A long, exposed helix poses a mixed chemical problem: a binder has to cover its leucines, isoleucines and methionines while accommodating the amides between them and the lysines at either end. The helix here belongs to an Arc family DNA-binding protein from Acinetobacter. All structures and binding effects described below are computed, and none is measured.

Target sequence: MGRNLADVEYKMRMTQDLKEKIVTSAKEHNRSMNADIVARLEESFEKDDAAEFDKGFVLQVIESQQDQINQLQKMIQDLMTQLRGSKE

Starting minibinder, 65 residues: PLEISKWYLRELQRIKRLFKMILANTGGGEISRWATRLIRRINRLMGEARYLISEFEALEAAAAN

This is the structural model for those sequences.
Amino acid sequence: MGRNLADVEYKMRMTQDLKEKIVTSAKEHNRSMNADIVARLEESFEKDDAAEFDKGFVLQVIESQQDQINQLQKMIQDLMTQLRGSKE
Amino acid sequence: PLEISKWYLRELQRIKRLFKMILANTGGGEISRWATRLIRRINRLMGEARYLISEFEALEAAAAN
């Protein structure tokens, strides 16, 4: 496969231990070291985006349901007052 | 008031199921603690709704006699 001309280059330094991990991973995935690094970085950003979206959505759901719980509590309190009036 | 109390119980049960699903899909932390506190609050409110149901059933039975 030829190099994509729109790609950019960046020289990076890494520890020998990290390089060995990447070489091992690339071999296991049948891809070049560069391809393995790029795939892992893309996956990492995708996980961050998905996790942030999931948290935001869950927090919105919890907040909305907390408002409904507050409403239900008030309605229950009103019925408790009505019940006390009915019992004298 | 009886049917309204039953509706409150059903809504609280629905919300409780939603929070239990959230707990099953979160690995702990702040969201889990928040959902747990709200479940405890829901349990208390469900007890109050059941009390209302029981009392209004008794009142309706007494009025029918």
């Amino acid at each position: 496969m030829g190099r994509n001309l729109a790609d950019v280059e960046y020289k990076m330094r890494m520890t020998q231990d990290l390089k060995e991990k990447i070489v091992t991973s690339a071999k296991e995935h049948n891809r070049s070291m560069n391809a393995d690094i790029v795939a892992r970085l893309e996956e990492s950003f995708e996980k961050d985006d998905a996790a942030e979206f999931d948290k935001g959505f869950v927090l919105q759901v919890i907040e909305s349901q907390q408002d409904q719980i507050n409403q239900l509590q008030k309605m229950i309190q009103d019925l408790m007052t009505q019940l006390r009036g009915s019992k004298e | 008031p009886l049917e309204i109390s039953k509706w409150y119980l059903r809504e609280l049960q629905r919300i409780k199921r939603l929070f239990k699903m959230i707990l099953a899909n979160t690995g702990g932390g702040e969201i889990s603690r928040w959902a747990t506190r709200l479940i405890r609050r829901i349990n208390r409110l469900m007890g109050e709704a059941r009390y209302l149901i029981s009392e209004f059933e008794a009142l309706e039975a007494a009025a029918a006699n």

The binder lays two helices along the site. Its first runs from Tyr8, against target Leu72, Met75, Ile76 and Leu79, to Ile22, against target Val58 and Ile62. Its second runs back from Ile31, on target Val58 and Leu59, to Glu55 and Phe56, on target Leu83. Every edit is in the binder, and each mutant is compared with the parent sequence, meaning the best design so far.

The first mutant pairs p.Glu48Leu with p.Phe56Leu and ranks worse than the starting design. In the parent sequence, these second-helix residues rest on target Met80 and Leu83, respectively. The mutant has no reliably modelled complex, so its contacts are unknown. Leucine might seem a natural partner for methionine, but losing the glutamate's charge or the phenylalanine's broad ring could outweigh that. The effects cannot be separated, and neither edit is kept.

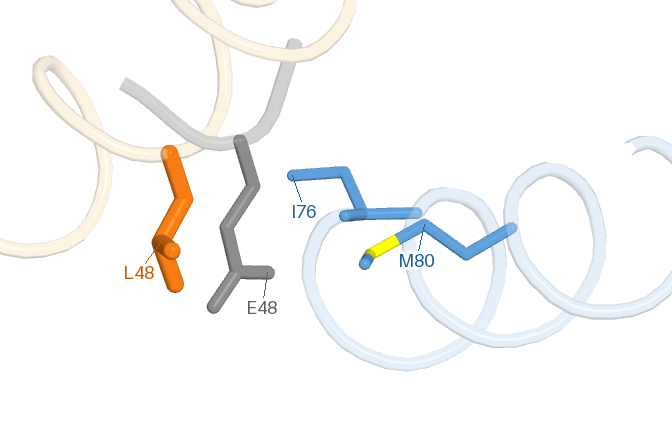
The p.Glu48Leu site, with the old side chain gray, the new one orange, and target Ile76 and Met80 blue. The close-ups each come from a single predicted structure, whose polar contacts are dashed; some don't hold up in repeat predictions, and the text doesn't count them.

With p.Gly28Asp, predicted affinity is higher. The glycine, in the loop between the binder's helices, has no lasting contact, whereas aspartate lies against target Lys55 and forms a salt bridge. Binder Glu30 and Ile31 also engage that lysine, while binder Ile15, Leu18 and Phe19 lose their packing on target Gln65, Val61 and Ile69, respectively. Charge pairing at this end of the site plausibly outweighs those losses. The edit joins the parent sequence.

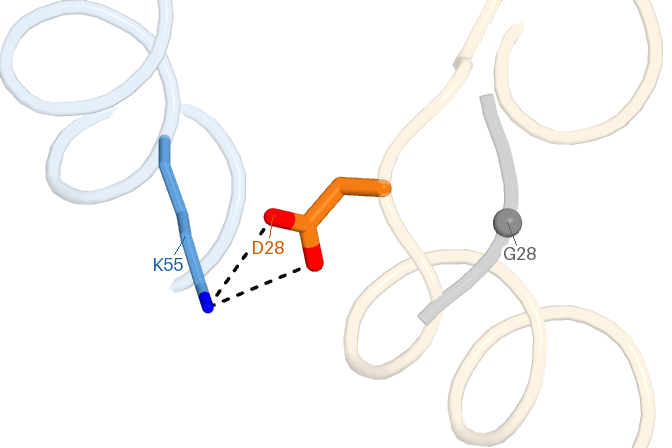
The p.Gly28Asp edit beside target Lys55, with the old binder laid onto the new pose.

The p.Phe56Val mutant ranks far worse and is set aside. Binder Phe56, late in the second helix, covers target Leu83, and with valine no dependable binding arrangement emerges. A short, beta-branched side chain probably cannot reach as far as the ring, and it also suits a helix less well.

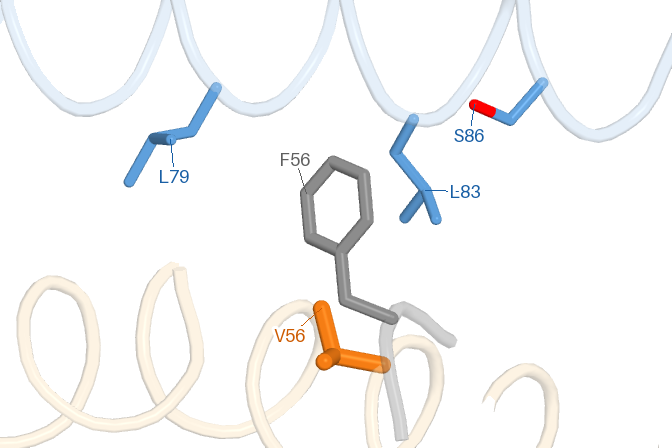
The p.Phe56Val site with target Leu79, Leu83 and Ser86.

Combining p.Asn25Val and p.Leu52Thr gives far lower predicted affinity, so the parent sequence stands. Binder Asn25, on the first helix, touches target Phe45, while Leu52, on the second, sits among target Ile76, Leu79, Met80 and Leu83. The mutant cannot be placed with confidence. A hydroxyl in that hydrophobic patch is a likely cost, though the edit at position 25 may contribute.

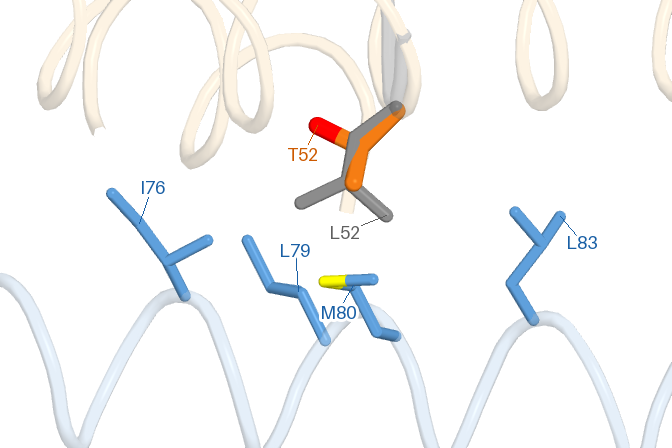
The p.Leu52Thr site with target Ile76, Leu79, Met80 and Leu83.

Together, p.Ile4Val and p.Phe19Val leave the ranking about the same and are not carried forward. On the binder's first helix, Ile4 packs against target Leu79, and Phe19 against target Ile62 and Gln65; the valines merely brush Leu79 and Gln65. Elsewhere, binder Ile15, Ile22 and Trp34 gain packing on target Gln65, Ile62 and Leu59, respectively, while binder Arg41 leaves target Ile69. This redistribution may compensate for the smaller side chains.

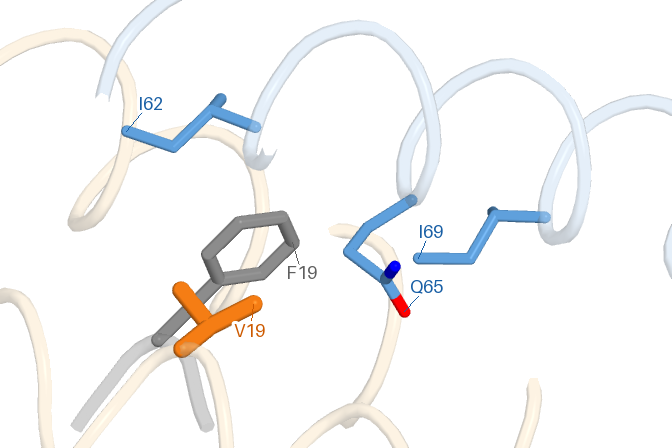
The p.Phe19Val site with target Ile62, Gln65 and Ile69.

For p.Ser5Tyr, the ranking is far worse, and serine stays. Early in the binder's first helix, Ser5 only grazes target Leu79. The tyrosine mutant yields no trustworthy complex to inspect, but one reasonable inference is that this position has too little room for an aromatic ring.

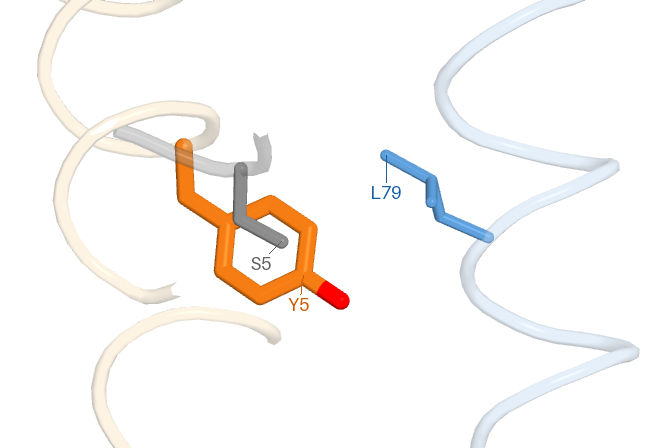
The p.Ser5Tyr site beside target Leu79.

When p.Phe19Tyr accompanies p.Leu52Ser, predicted affinity is much lower, and both edits are dropped. Binder Phe19 lies against target Ile62 and Gln65, and Leu52 fills the hydrophobic patch from target Ile76 to Leu83. Where their replacements sit is uncertain. Serine is small and polar, so poor coverage of that patch would fit both this result and the one with threonine. Neither mutant isolates position 52, however, and the tyrosine hydroxyl may carry its own cost.

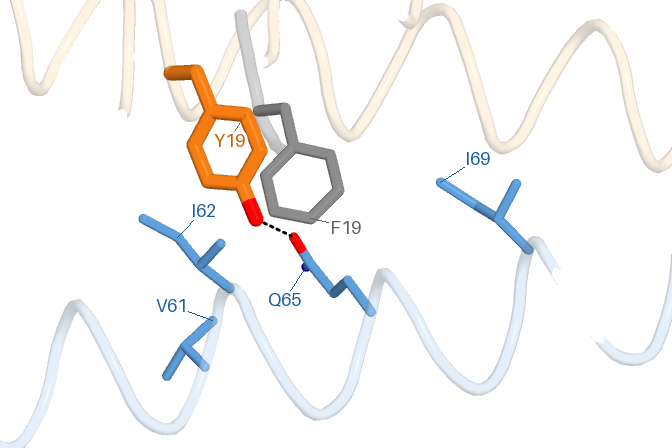
The p.Phe19Tyr site with target Val61, Ile62, Gln65 and Ile69.

The mutant carrying p.Trp34Ile and p.Leu38Thr ranks better and becomes the parent sequence. These positions lie a turn apart on the binder's second helix. Isoleucine keeps the tryptophan's contact with target Ile62 using much less bulk. Leu38 only skims target Ile62, Gln66 and Ile69, whereas threonine makes a hydrogen bond to Gln66. Giving that amide a polar partner could explain the gain, as could an easier fit at position 34, and the credit belongs to the pair.

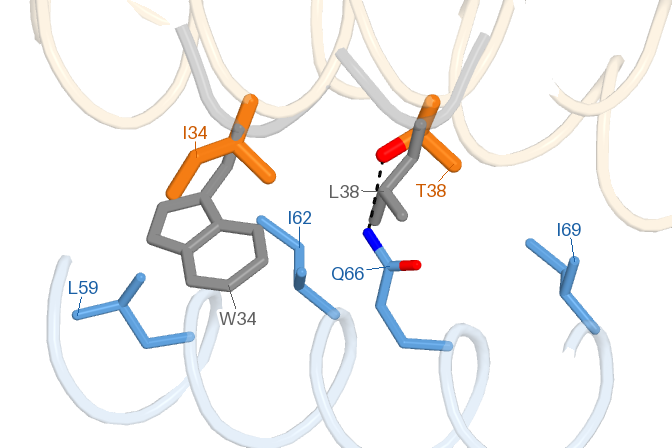
The p.Trp34Ile and p.Leu38Thr edits with target Leu59, Ile62, Gln66 and Ile69.

Reversing a charge with p.Glu30Arg makes little difference to predicted affinity. At the start of the binder's second helix, Glu30 forms a salt bridge with target Lys55, while arginine finds no persistent partner. The bridge seems dispensable, perhaps because binder Asp28 already pairs with the same lysine and the flexible arginine can turn toward solvent. The parent sequence keeps glutamate, although the mutant adds a contact between binder Ile31 and target Leu59.

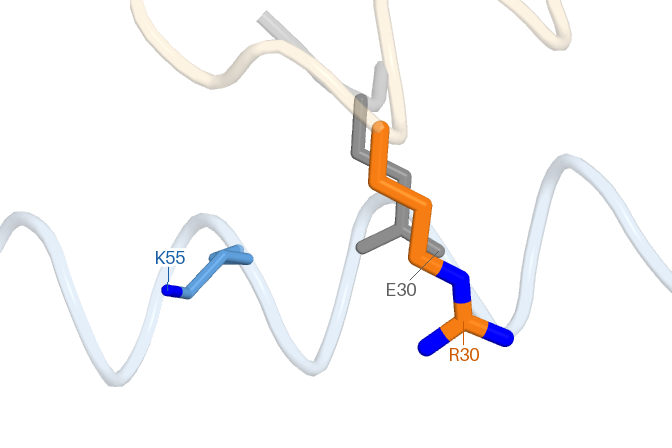
The p.Glu30Arg site beside target Lys55.

After p.Arg14Gly, the design ranks about level with the parent sequence, which is retained. Binder Arg14, midway along the first helix, makes only a glancing contact with target Gln65 in this comparison, and glycine has no sustained contact. There is apparently little at the interface to lose. Glycine generally destabilizes helices, but no such penalty is evident in this ranking.

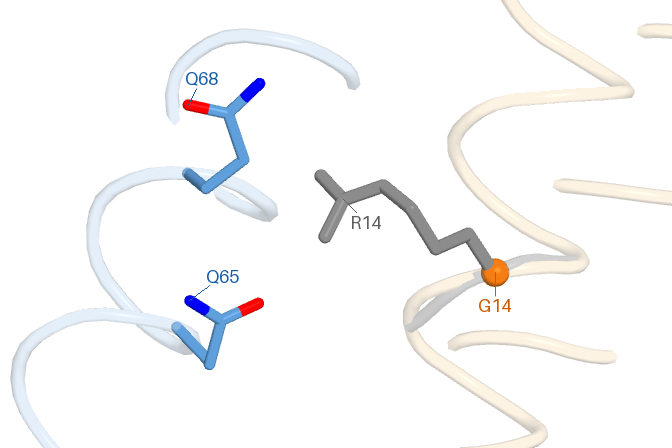
The p.Arg14Gly site with target Gln65 and Gln68.

The p.Arg41Lys edit leaves predicted affinity essentially unchanged and is not adopted. From the middle of the binder's second helix, arginine lies across target Ile69 and donates hydrogen bonds to target Gln66, Asn70 and Gln73. Lysine preserves all of this except the bond to Gln66. Both residues offer a long hydrocarbon stem with a charged donor at its tip, which probably suits an isoleucine surrounded by amides.

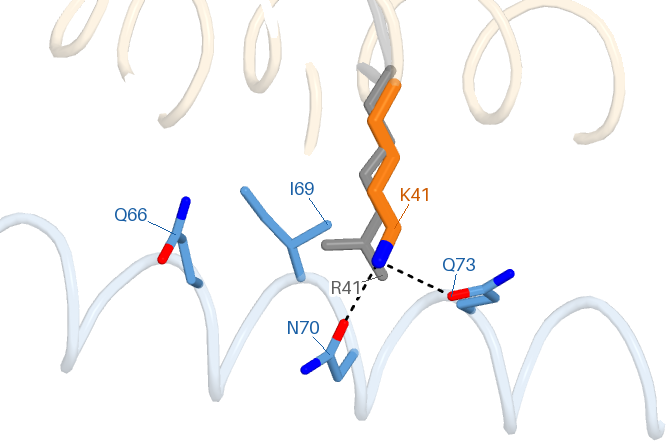
The p.Arg41Lys site with target Gln66, Ile69, Asn70 and Gln73.

With p.Tyr8Val, the mutant ranks better, and valine enters the parent sequence. On the binder's first helix, Tyr8 touches target Leu72, Met75, Ile76 and Leu79. Valine keeps these contacts apart from Leu79. Binder Ile4 now settles against that leucine, and binder Trp7 gains packing on target Leu72 and Met75. The smaller, wholly nonpolar side chain may let its neighbors close in on the hydrophobic surface, so that the helix fits better even though position 8 itself reaches less far.

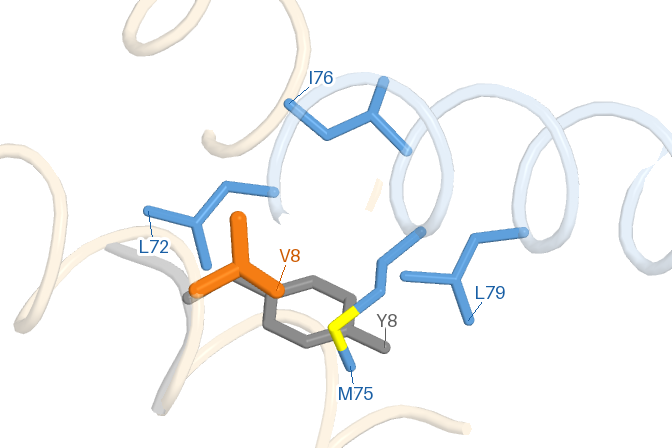
The p.Tyr8Val site with target Leu72, Met75, Ile76 and Leu79.

Pairing p.Ile4Thr with p.Ser5Ala produces no appreciable shift in rank, and neither edit is kept. Near the start of the binder's first helix, threonine rests on target Leu79 as isoleucine does, and alanine brushes it as lightly as serine does. Threonine's methyl group may supply enough nonpolar surface at this edge of the interface. The tolerance of alanine fits the idea that size is what matters at position 5.

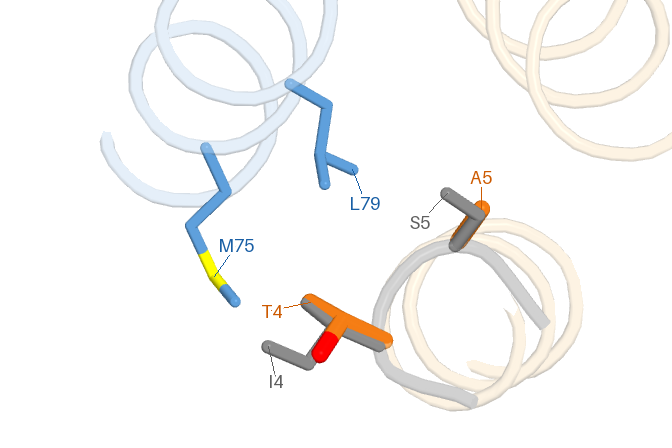
The p.Ile4Thr and p.Ser5Ala edits with target Met75 and Leu79.

For p.Trp7Tyr, predicted affinity stays close to that of the parent sequence, so tryptophan remains. This first-helix indole spans target Leu72 and Met75, while the smaller tyrosine ring reaches only Met75. Binder Val8, Glu11 and Leu12 also cover Leu72, which may be why the lost contact matters little.

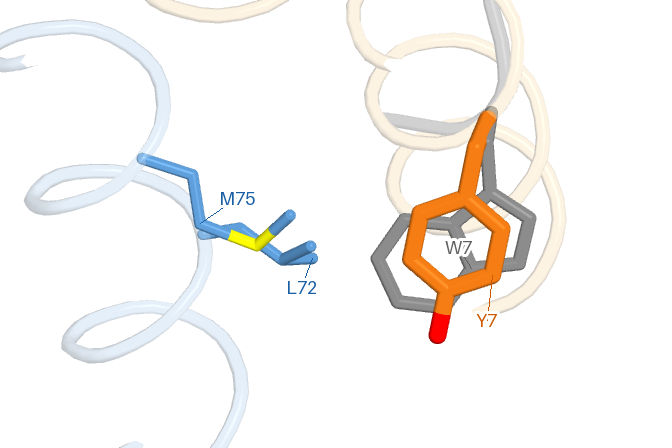
The p.Trp7Tyr site with target Leu72 and Met75.

A mutant with p.Pro1Met and p.Ser5Ala ranks about the same and goes no further. At the binder's amino terminus, proline just reaches target Leu79 and Gln82, whereas methionine packs against both. Alanine at position 5 keeps serine's slight contact with Leu79. Meanwhile, binder Phe56 loses its contact with target Gln82, so the mutant may simply exchange one source of packing for another.

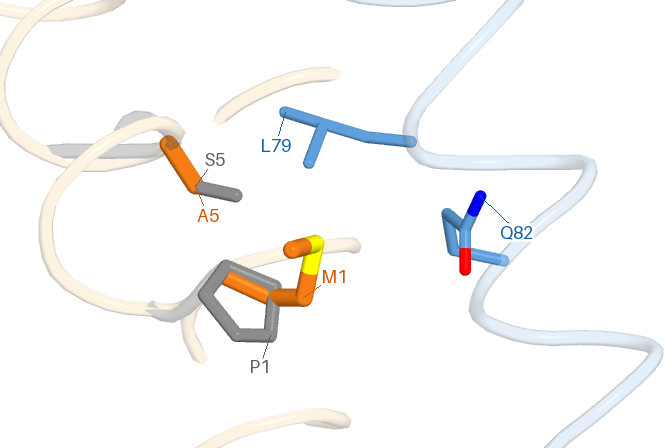
The p.Pro1Met and p.Ser5Ala edits with target Leu79 and Gln82.

Exchanging isomers through p.Ile42Leu has no clear effect on predicted affinity, and isoleucine is retained. Either side chain extends from the binder's second helix to meet target Ile69. They are alike in volume and hydrophobicity, and this contact appears indifferent to where the chain branches.

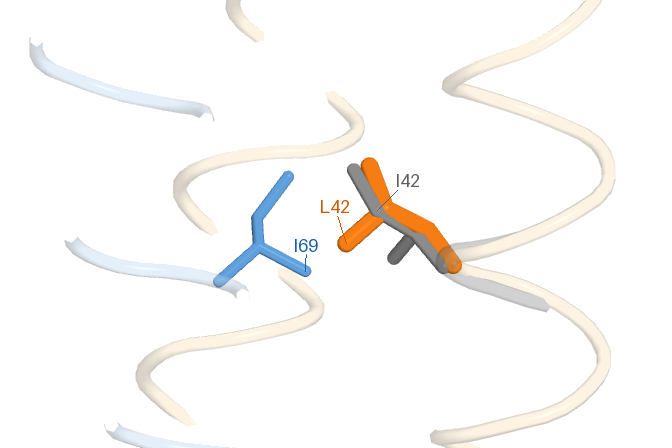
The p.Ile42Leu site beside target Ile69.

When p.Leu18Gly is combined with p.Ile42Leu, the ranking again holds roughly steady, leaving the parent sequence in place. Position 42 still meets target Ile69. On the binder's first helix, Leu18 leans on target Gln65, a contact that glycine gives up, and binder Ile31 also loses its packing on target Lys55. A leucine against a polar, probably exposed glutamine may contribute little, though the contacts do not fully explain why these losses are tolerated.

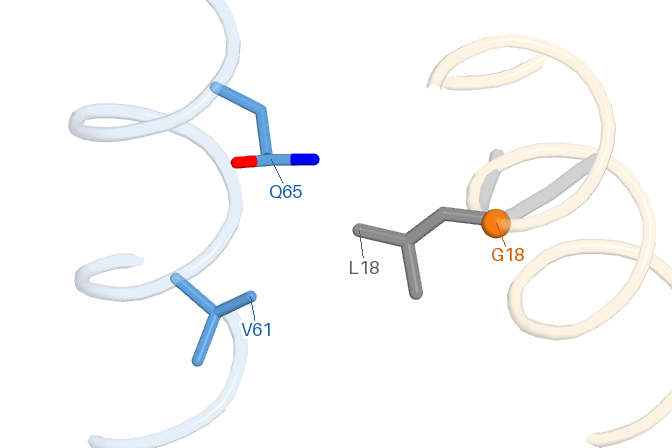
The p.Leu18Gly site with target Val61 and Gln65.

The p.Glu11Leu mutant has much the same predicted affinity as the parent sequence and is not taken up. Binder Glu11, on the first helix, accepts a hydrogen bond from target Gln68 and lies against target Leu72. Leucine keeps only the packing. A surface hydrogen bond competes with water, so its net value may be small enough for a more hydrophobic side chain to offset.

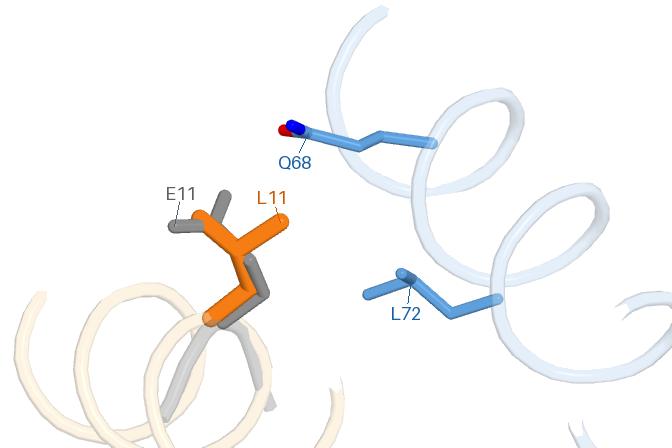
The p.Glu11Leu site with target Gln68 and Leu72.

The best design in the series carries p.Tyr8Val, p.Gly28Asp, p.Trp34Ile and p.Leu38Thr. It ranks far better than the starting design, and its interface is predicted with confidence.

Final sequence: PLEISKWVLRELQRIKRLFKMILANTGDGEISRIATRTIRRINRLMGEARYLISEFEALEAAAAN

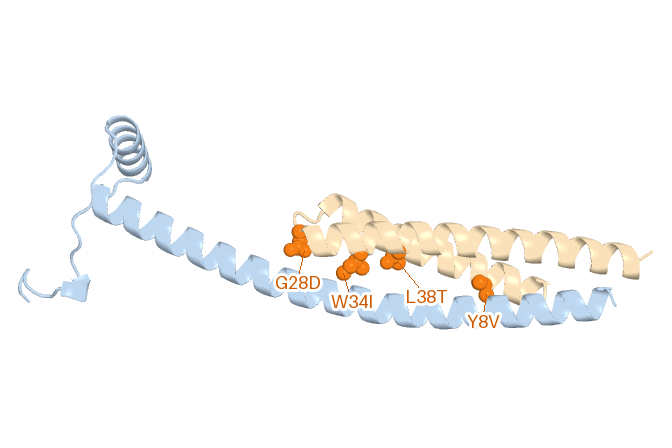
The whole final complex, with the target pale blue, the binder pale orange, and the side chains that differ from the start shown as orange spheres.

Against this target, the predictions favor close nonpolar coverage of the patch from Leu72 to Leu83. That means a broad ring at binder position 56, probably leucine at 52, and a compact valine at 8 that leaves room for Ile4 and Trp7. In the middle of the site, they favor mixed chemistry: isoleucine or leucine at binder position 42 against target Ile69, arginine or lysine at 41 toward the nearby amides, and binder Ile34 with Thr38, tested only as a pair, against target Ile62 and Gln66. At the loop end, they favor aspartate at binder position 28 opposite target Lys55.

Binder positions 7, 11, 14, 18 and 30 tolerate the replacements tried with little change in predicted affinity. The changes the predictions argue against are a bulky ring at position 5, a short aliphatic side chain at 56 and, on the evidence of paired edits, a small polar residue at 52.